# Nanobody swaps against bacterial ATP synthase subunit delta

The target is the delta subunit of a bacterial ATP synthase, or possibly one domain of it.

Target sequence: MSTLRASNRYAKALLDLARERQALDVIKSNCDSLLSVLKESRDFRVFLKSPVIKPEQKLKTLENVFAAQLDPLMNLFLSLLVKHGREAHLEDVLEKYTSLYLAEKKVVRARVASASILNPEQVNQLLDLLKSPETSDVQLEQVVDENLIGGFVLRVEDRQIDASVSSALSKLEREFDKNLYIADF

The site is a mostly helical surface where hydrophobic side chains lie beside a run of polar and charged residues. The binder is a 122-residue nanobody that meets it with all three binding loops, CDR1, CDR2 and CDR3.

Starting binder sequence: QVQLVETGGGLVQPGGSLRLSCTASGYEFILFTMNWVRQAPGKGLEWLSGISGLNGNIYYVDSVKGRFTISRDNAKNTLYLQMNSLQPDDTAVYFCARTQHPRDIGDPRTYWGQGTQVTVSS

Predicted structure:
Amino acid sequence: MSTLRASNRYAKALLDLARERQALDVIKSNCDSLLSVLKESRDFRVFLKSPVIKPEQKLKTLENVFAAQLDPLMNLFLSLLVKHGREAHLEDVLEKYTSLYLAEKKVVRARVASASILNPEQVNQLLDLLKSPETSDVQLEQVVDENLIGGFVLRVEDRQIDASVSSALSKLEREFDKNLYIADF
Amino acid sequence: QVQLVETGGGLVQPGGSLRLSCTASGYEFILFTMNWVRQAPGKGLEWLSGISGLNGNIYYVDSVKGRFTISRDNAKNTLYLQMNSLQPDDTAVYFCARTQHPRDIGDPRTYWGQGTQVTVSS
């Protein structure tokens, strides 16, 4: 397997673990710090690539230098890389994590519940509302809930909505002639 | 604000010894290669010795091998130069320097101390 494929697998594993622990942002901040050190310190880059420094010493040095500065998950991950002989690829792994992190944050997931199936024009208006320069994709789940009296309920997960979106929602409400609910708005 | 401060210079007779110290602040000391460089009166800079922080590598110019010993104490952020068998032509201002590569004191990313005077005379 290529070195690039291995780095991608480690980065994805780190992302998955960070997501489980609700630590995506903290681990991203740790990546930024480590990437800064990698750029400023040739000694650190040489240290990571050294074939003569034993794994036990690499682990102890990383603990001594970084343990207080990094999240416990990141420290555990560095230990894992050394134990698997992959520490020389740390920069590639951190850069790939950053790429995956940015992709994760740009995807907006939303669910719309309505008393009846929305027509394509209404669906497109909702999709357009949720798109922004910070959004690379919108995943909209449609659910019919016959228990709704009227209108629709829009749930946007883990997203801050700014004032311009609030204004667009008011305009959309007038077009639908129905009540609009936004759970996370 | 990287700061490097040298101490331990002075007047010594030929054959004598001195130990120079350089205290570092404003950066993570262990992550960088440190060097000693001197400038004799009317002369250019002469690189003498370098020591890595993480990798255990120590370098000397041939003219000081066996007489000078470089070391570092990473817990105290301090670089040392033990100079033995000093001769009049060792008279110079001695600087510590942080570099990207050992010996590469011409790199714009190099940081310098203020220097300490060493004078060897009878």
């Amino acid at each position: 397997m290529s070195t690039l494929r291995a780095s991608n697998r480690y980065a994805k594993a780190l992302l998955d673990l960070a997501r489980e622990r609700q630590a995506l942002d903290v681990i991203k901040s740790n990546c930024d710090s480590l990437l800064s050190v990698l750029k400023e310190s040739r000694d650190f880059r040489v240290f990571l690539k050294s074939p003569v420094i034993k794994p036990e010493q690499k682990l102890k040095t990383l603990e001594n230098v970084f343990a207080a500065q990094l999240d416990p998950l990141m420290n555990l991950f560095l230990s894992l890389l050394v134990k698997h002989g992959r520490e020389a690829h740390l920069e590639d792994v951190l850069e790939k994590y950053t790429s995956l992190y940015l992709a994760e944050k740009k995807v907006v997931r939303a669910r719309v519940a309505s008393a009846s199936i929305l027509n394509p024009e209404q669906v497109n208006q909702l999709l357009d509302l949720l798109k922004s320069p910070e959004t690379s994709d919108v995943q909209l789940e449609q659910v019919v809930d016959e228990n709704l009296i009227g209108g629709f309920v829009l749930r946007v997960e883990d997203r801050q909505i700014d004032a311009s979106v609030s204004s667009a929602l008011s305009k959309l409400e007038r077009e639908f002639d129905k009540n609009l609910y936004i759970a996370d708005f | 604000q990287v700061q490097l401060v040298e101490t331990g210079g002075g007047l010594v007779q030929p054959g004598g010894s001195l130990r120079l110290s350089c205290t570092a602040s404003g950066y993570e000391f262990i992550l960088f290669t440190m060097n000693w460089v001197r400038q004799a009166p009317g002369k250019g800079l002469e690189w003498l010795s370098g020591i890595s922080g993480l990798n255990g590598n120590i370098y000397y110019v041939d003219s000081v091998k066996g007489r000078f010993t470089i070391s570092r104490d990473n817990a105290k952020n301090t670089l040392y130069l033990q100079m033995n068998s000093l001769q009049p032509d060792d008279t110079a201002v001695y600087f510590c320097a942080r570099t990207q590569h050992p010996r590469d004191i011409g790199d714009p990313r190099t940081y310098w101390g203020q220097g300490t005077q060493v004078t060897v005379s009878s």

Numbering runs sequentially along each chain and follows no antibody scheme. On the target, the hydrophobic part of the site includes V37, F44, F47 and V65, and the polar run is E40, S41, R42 and D43. The structures and binding changes for each variant are computed, not measured.

## Variant 1: I30Q and N55I

Binder I30, in CDR1, only grazes target V65. Binder N55, in CDR2, hydrogen bonds to the backbone of target D43 and F47 and rests against F47. The predicted effect of I30Q with N55I on binding is favorable.

Q30 hydrogen bonds to target N64 and packs against V65, which binder L31 now reaches too. I55 trades the old contacts for packing against target I53. Broader hydrophobic contact may outweigh the lost hydrogen bonds, though neither swap can be credited alone. Both carry forward in what is now the current lead.

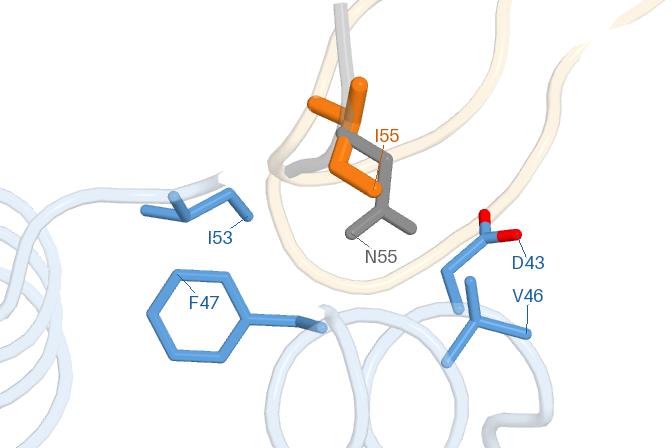
N55I beside target D43, V46, F47 and I53, with the old side chain in gray, the new one in orange and target residues in blue. The close-ups each come from a single predicted structure, whose polar contacts are dashed; the description keeps to bonds found in a majority of the models.

## Variant 2: S52K

Binder S52, in CDR2, has only a glancing contact with target D43. In a word, the prediction for S52K is neutral.

K52 lies against D43 but also near the positive target R42. Elsewhere, binder Q100 gains packing against R42, and binder R109 comes close to target R45. Added contact and like-charge repulsion may cancel. The current lead keeps S52.

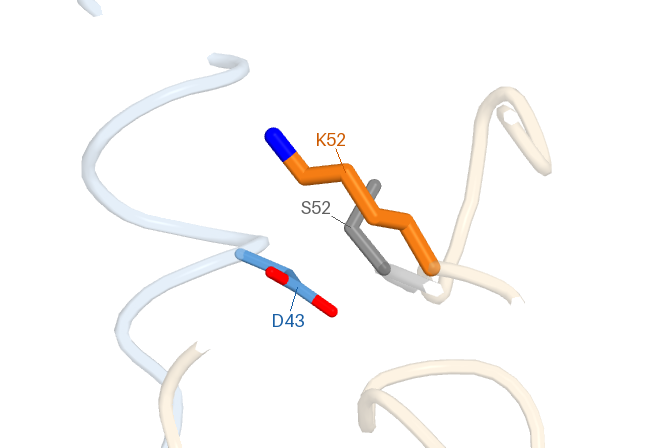
S52K beside target D43.

## Variant 3: L31Y

Binder L31, in CDR1, sits against target V37, F44 and V65, and its backbone hydrogen bonds to S41. With L31Y, the binder is predicted to grip the target far worse.

The variant has no reliable placement, so its contacts cannot be read. Tyrosine is probably too bulky, or too polar at its tip, for a hydrophobic spot that fits leucine. L31 stays.

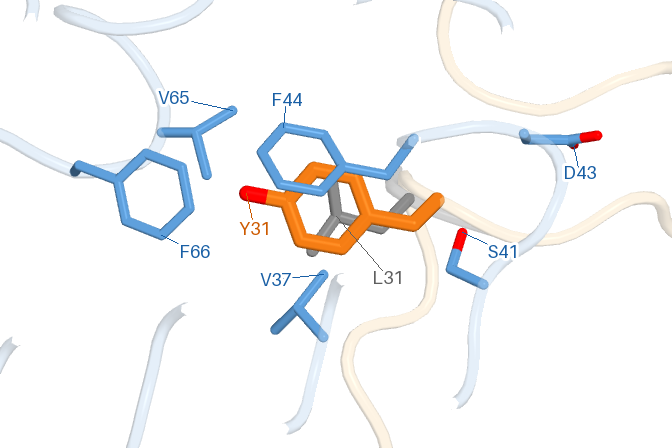
L31Y among target V37, S41, F44, V65 and F66.

## Variant 4: G53S

Binder G53, in CDR2, makes a backbone hydrogen bond to target D43. G53S goes down as strongly unfavorable for predicted binding.

S53 keeps that bond, but binder L31 loses its packing against target F44, and binder I55 loses target I53. Glycine allows close approaches and backbone angles that other residues do not, so even a small side chain may shift the loop and loosen packing elsewhere. The swap is dropped.

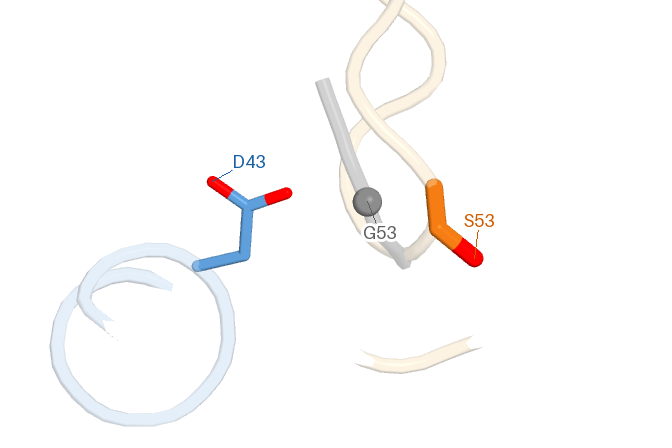
G53S beside target D43.

## Variant 5: L31Q

This swap puts glutamine in place of the binder leucine that touches target V37, F44 and V65. Summed up briefly, the predicted binding of L31Q is far worse.

No trustworthy bound arrangement emerges. Glutamine is close to leucine in size, which suggests that polarity is the trouble here: an amide finds few hydrogen bond partners among hydrophobic side chains. The current lead is unchanged.

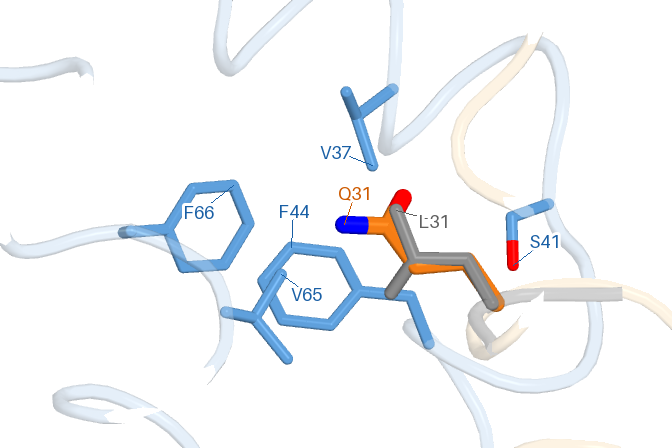
L31Q laid onto the earlier design's pose, with target V37, S41, F44, V65 and F66.

## Variant 6: L31V and F32I

Two CDR1 neighbors change together: L31, on the target's hydrophobic patch, and F32, which lies against target E40 and S41. With L31V and F32I, the modelled grip is much weaker.

The binder's position becomes uncertain. Both new residues are hydrophobic, but they are smaller and branch next to the backbone, so they may fail to fill the same space. The loss could come from either, and neither is kept.

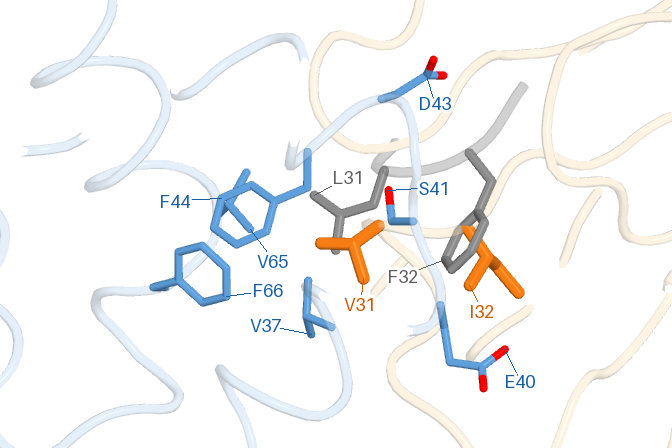
L31V and F32I with target V37, E40, S41, F44 and V65.

## Variant 7: L54W

Binder L54, in CDR2, nestles against target F44 and F47. The computed effect of L54W on binding is strongly unfavorable.

There is no dependable pose to inspect. An aromatic ring can pair well with phenylalanines, but tryptophan likely needs more room than this spot offers. L54 stays.

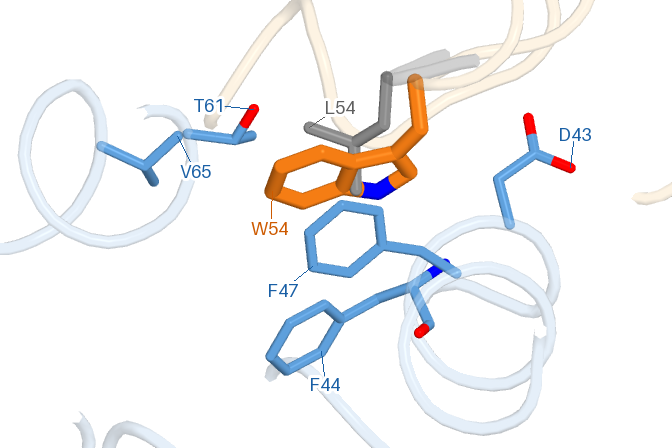
L54W with target D43, F44, F47, T61 and V65.

## Variant 8: E28I

Binder E28, in CDR1, hydrogen bonds to target Q69. The one-word prediction for E28I is better.

I28 loses that bond and only brushes target V65, so the contacts do not readily explain the gain. Possibly an exposed hydrogen bond is worth little, and a nonpolar residue sits more easily than a charge at the rim of the hydrophobic patch. E28I joins the current lead.

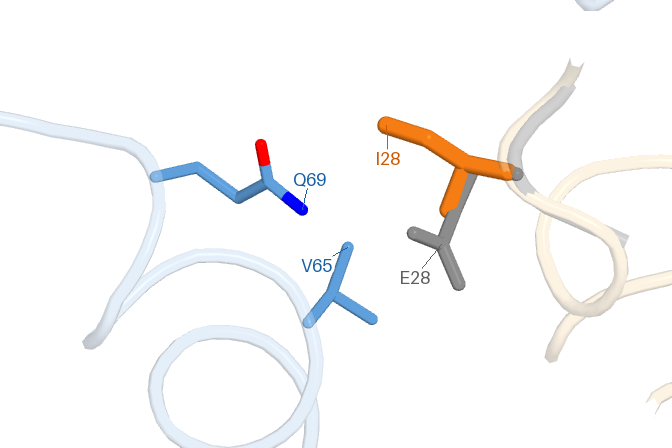
E28I beside target V65 and Q69.

## Variant 9: F32E and T33Y

In CDR1, binder F32 covers target E40 and S41, while T33 hydrogen bonds to target D43 through both backbone and side chain. With F32E and T33Y, the binder is expected to hold the target far less well.

It finds no convincing position. Glutamate would put a negative charge near target E40 and D43, and tyrosine could hardly place its hydroxyl where threonine does. Either may be responsible, and both are dropped.

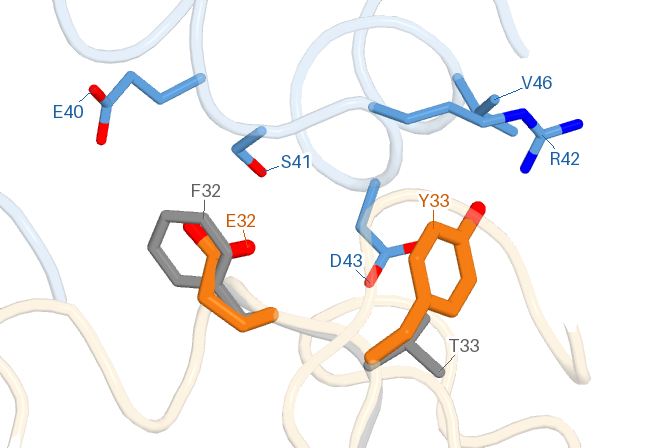
F32E and T33Y laid onto the earlier design's pose, with target E40, S41, R42, D43 and V46.

## Variant 10: F29L and H101R

Binder F29, in CDR1, has no consistent contact with the target. Binder H101, in CDR3, hydrogen bonds to target R42 and packs against it. F29L with H101R registers as favorable for predicted binding.

L29 also makes no lasting contact. R101 keeps the packing but loses the hydrogen bond and brings like charges together. Elsewhere, binder L54 gains target D43 and T61, binder I55 gains F47, and binder Q30 loses its bond to N64. Arginines can stack despite their charge, and the loops may settle so that CDR2 packs more fully, but which swap drives this is unknown. Both enter the current lead.

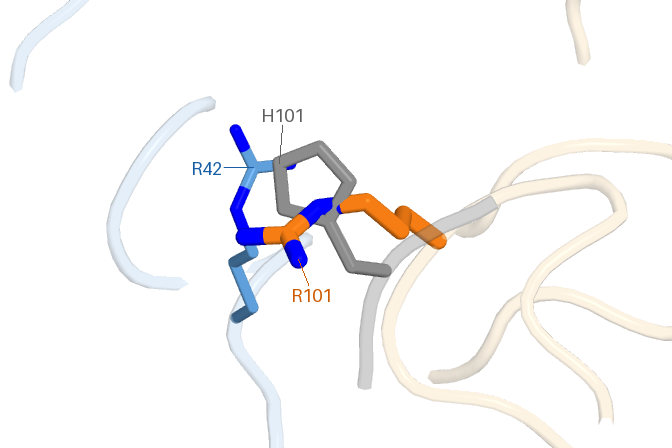
H101R beside target R42.

## Variant 11: S52H and L54Y

In CDR2, binder S52 skims target D43, and L54 now contacts D43, F44, F47 and T61. In short, the prediction for S52H with L54Y is far worse.

The complex cannot be modelled with confidence. Tyrosine may crowd the spot that leucine fills, in line with L54W, though histidine at 52 could contribute. Neither swap carries forward.

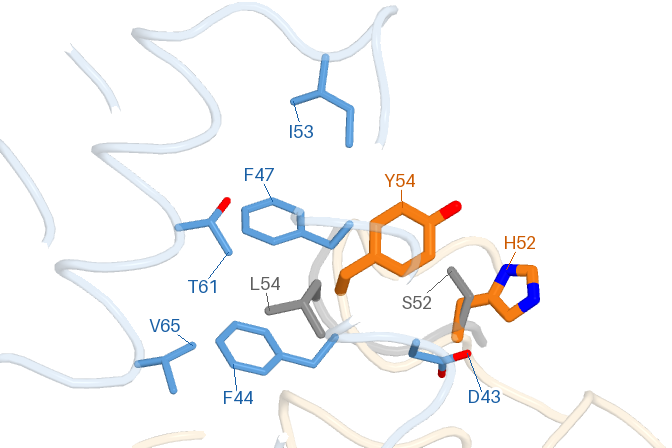
L54Y and S52H with target D43, F44, F47, I53, T61 and V65.

## Variant 12: L31D

Aspartate replaces binder L31, which still rests on target V37, F44 and V65. With L31D, the predicted grip is far weaker.

The binding pose is left unresolved. Burying a short, charged side chain in this patch is probably costly, and all the swaps tried at 31 fit a need for both leucine's shape and its hydrophobicity. L31 stays.

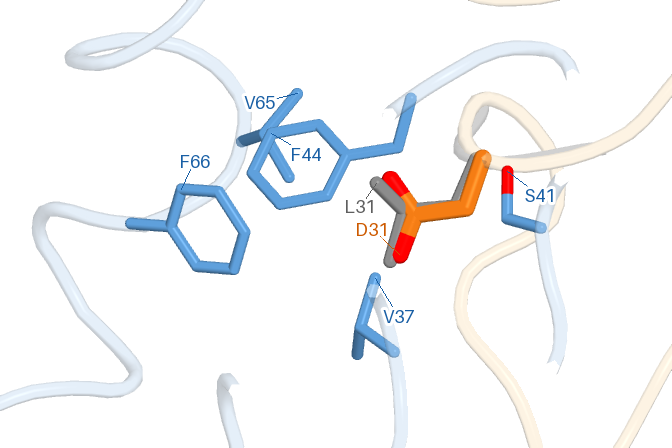
L31D laid onto the earlier design's pose, with target V37, S41, F44, V65 and F66.

## Variant 13: L54H and R101Q

Binder L54 sits among target D43, F44, F47 and T61, and binder R101 lies along target R42. The modelled effect of L54H with R101Q on binding is strongly unfavorable.

No reliable contacts can be assigned. A polar ring probably suits the phenylalanines less well than leucine does, but the share due to R101Q is unknown. Any relief of charge repulsion fails to rescue the pair, and the current lead stands.

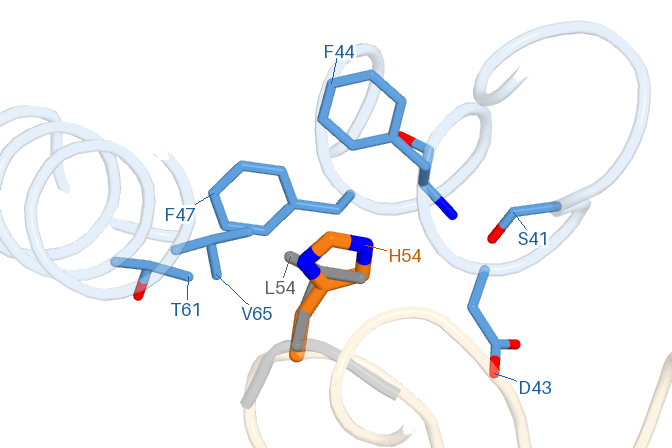
L54H with target S41, D43, F44, F47, T61 and V65.

## Variant 14: Q30I and R101H

Both swaps restore starting residues. In the current lead, Q30 packs against target V65 and R101 against target R42. Put briefly, predicted binding with Q30I and R101H is much worse.

I30 and H101 pack against the same partners, although H101 does not recover its earlier hydrogen bond. Binder N74 gains a hydrogen bond to the backbone of target N64, and binder L54 loses target D43. These modest changes do not explain so large a drop. The result suggests that Q30, R101 or both matter in this setting, and both stay.

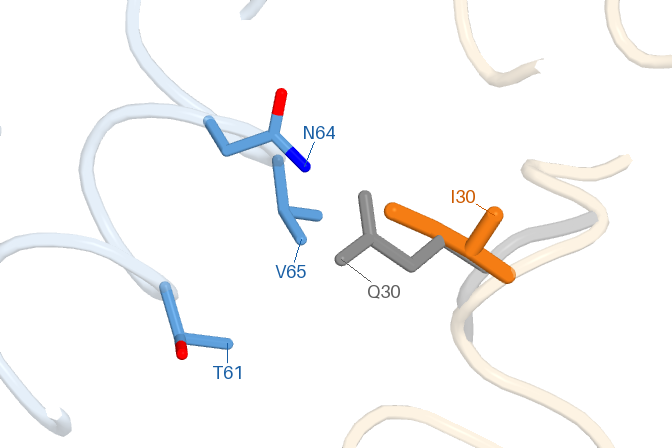
Q30I with target T61, N64 and V65.

## Variant 15: I58T

Binder I58, in CDR2, makes no persistent contact with the target. With I58T, the binder is predicted to grip about the same.

T58 also stays off the interface, which probably explains why the added polarity matters so little. The current lead keeps I58.

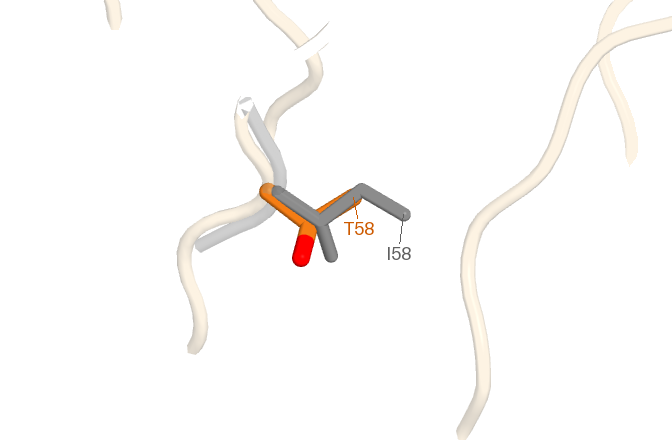
I58T, with no target residue close enough to be drawn.

## Variant 16: F32N and R101S

Binder F32 leans on target E40 and S41, and binder R101 on target R42. F32N with R101S goes down as strongly unfavorable for computed binding.

N32 only skims E40, S41 and D43, and S101 scarcely reaches R42. Small polar residues seem unable to replace the packing that larger ones supply, even on a polar surface, though the two effects cannot be separated. Neither is kept.

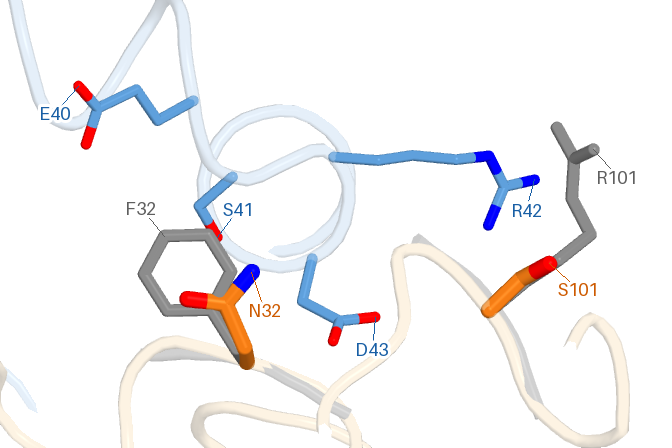
F32N and R101S with target E40, S41, R42 and D43.

## The final design

The best design overall is variant 10, which carries E28I, F29L, I30Q, N55I and H101R. Its predicted binding is far better than that of the starting design, and its interface is modelled with confidence.

Final binder sequence: QVQLVETGGGLVQPGGSLRLSCTASGYILQLFTMNWVRQAPGKGLEWLSGISGLIGNIYYVDSVKGRFTISRDNAKNTLYLQMNSLQPDDTAVYFCARTQRPRDIGDPRTYWGQGTQVTVSS

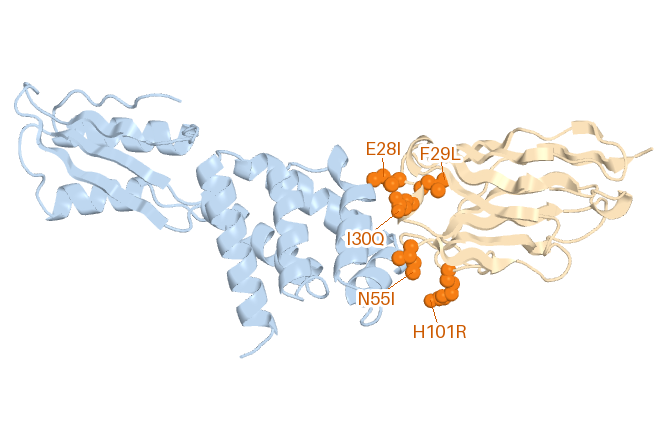
The whole final complex, with the target in pale blue, the binder in pale orange and the side chains that differ from the start as orange spheres.

## What this target wants from a binder

The predictions favor a core of two binder leucines: L31 against target V37, F44 and V65, and L54 against target D43, F44, F47 and T61. At the rim they favor binder I28, which packs against target V65 and Q69 in the final model. They also favor the pair of binder Q30, on target V65, and binder I55, on target F47 and I53.

Along the target's polar run, the favored design combines hydrogen bonds with large packing side chains. Binder T33 and the backbone of G53 bond to target D43, the backbone of binder L31 bonds to target S41, and binder Q100 bonds to the backbone of target E40 and R42. Binder F32 covers E40 and S41, and binder R101 lies against R42 despite the shared charge. The evidence at binder positions 32, 33 and 101 comes only from paired swaps.

The predictions argue against polar, charged or bulky residues at binder position 31, rings at 54, even a small side chain at 53, and shrinking 32 together with 31 or 101. Lysine at 52 and threonine at 58 are tolerated without gain. Overall, they favor keeping the snug aliphatic core and the central hydrogen bonds, while hydrogen bonds at the rim can give way to hydrophobic contact.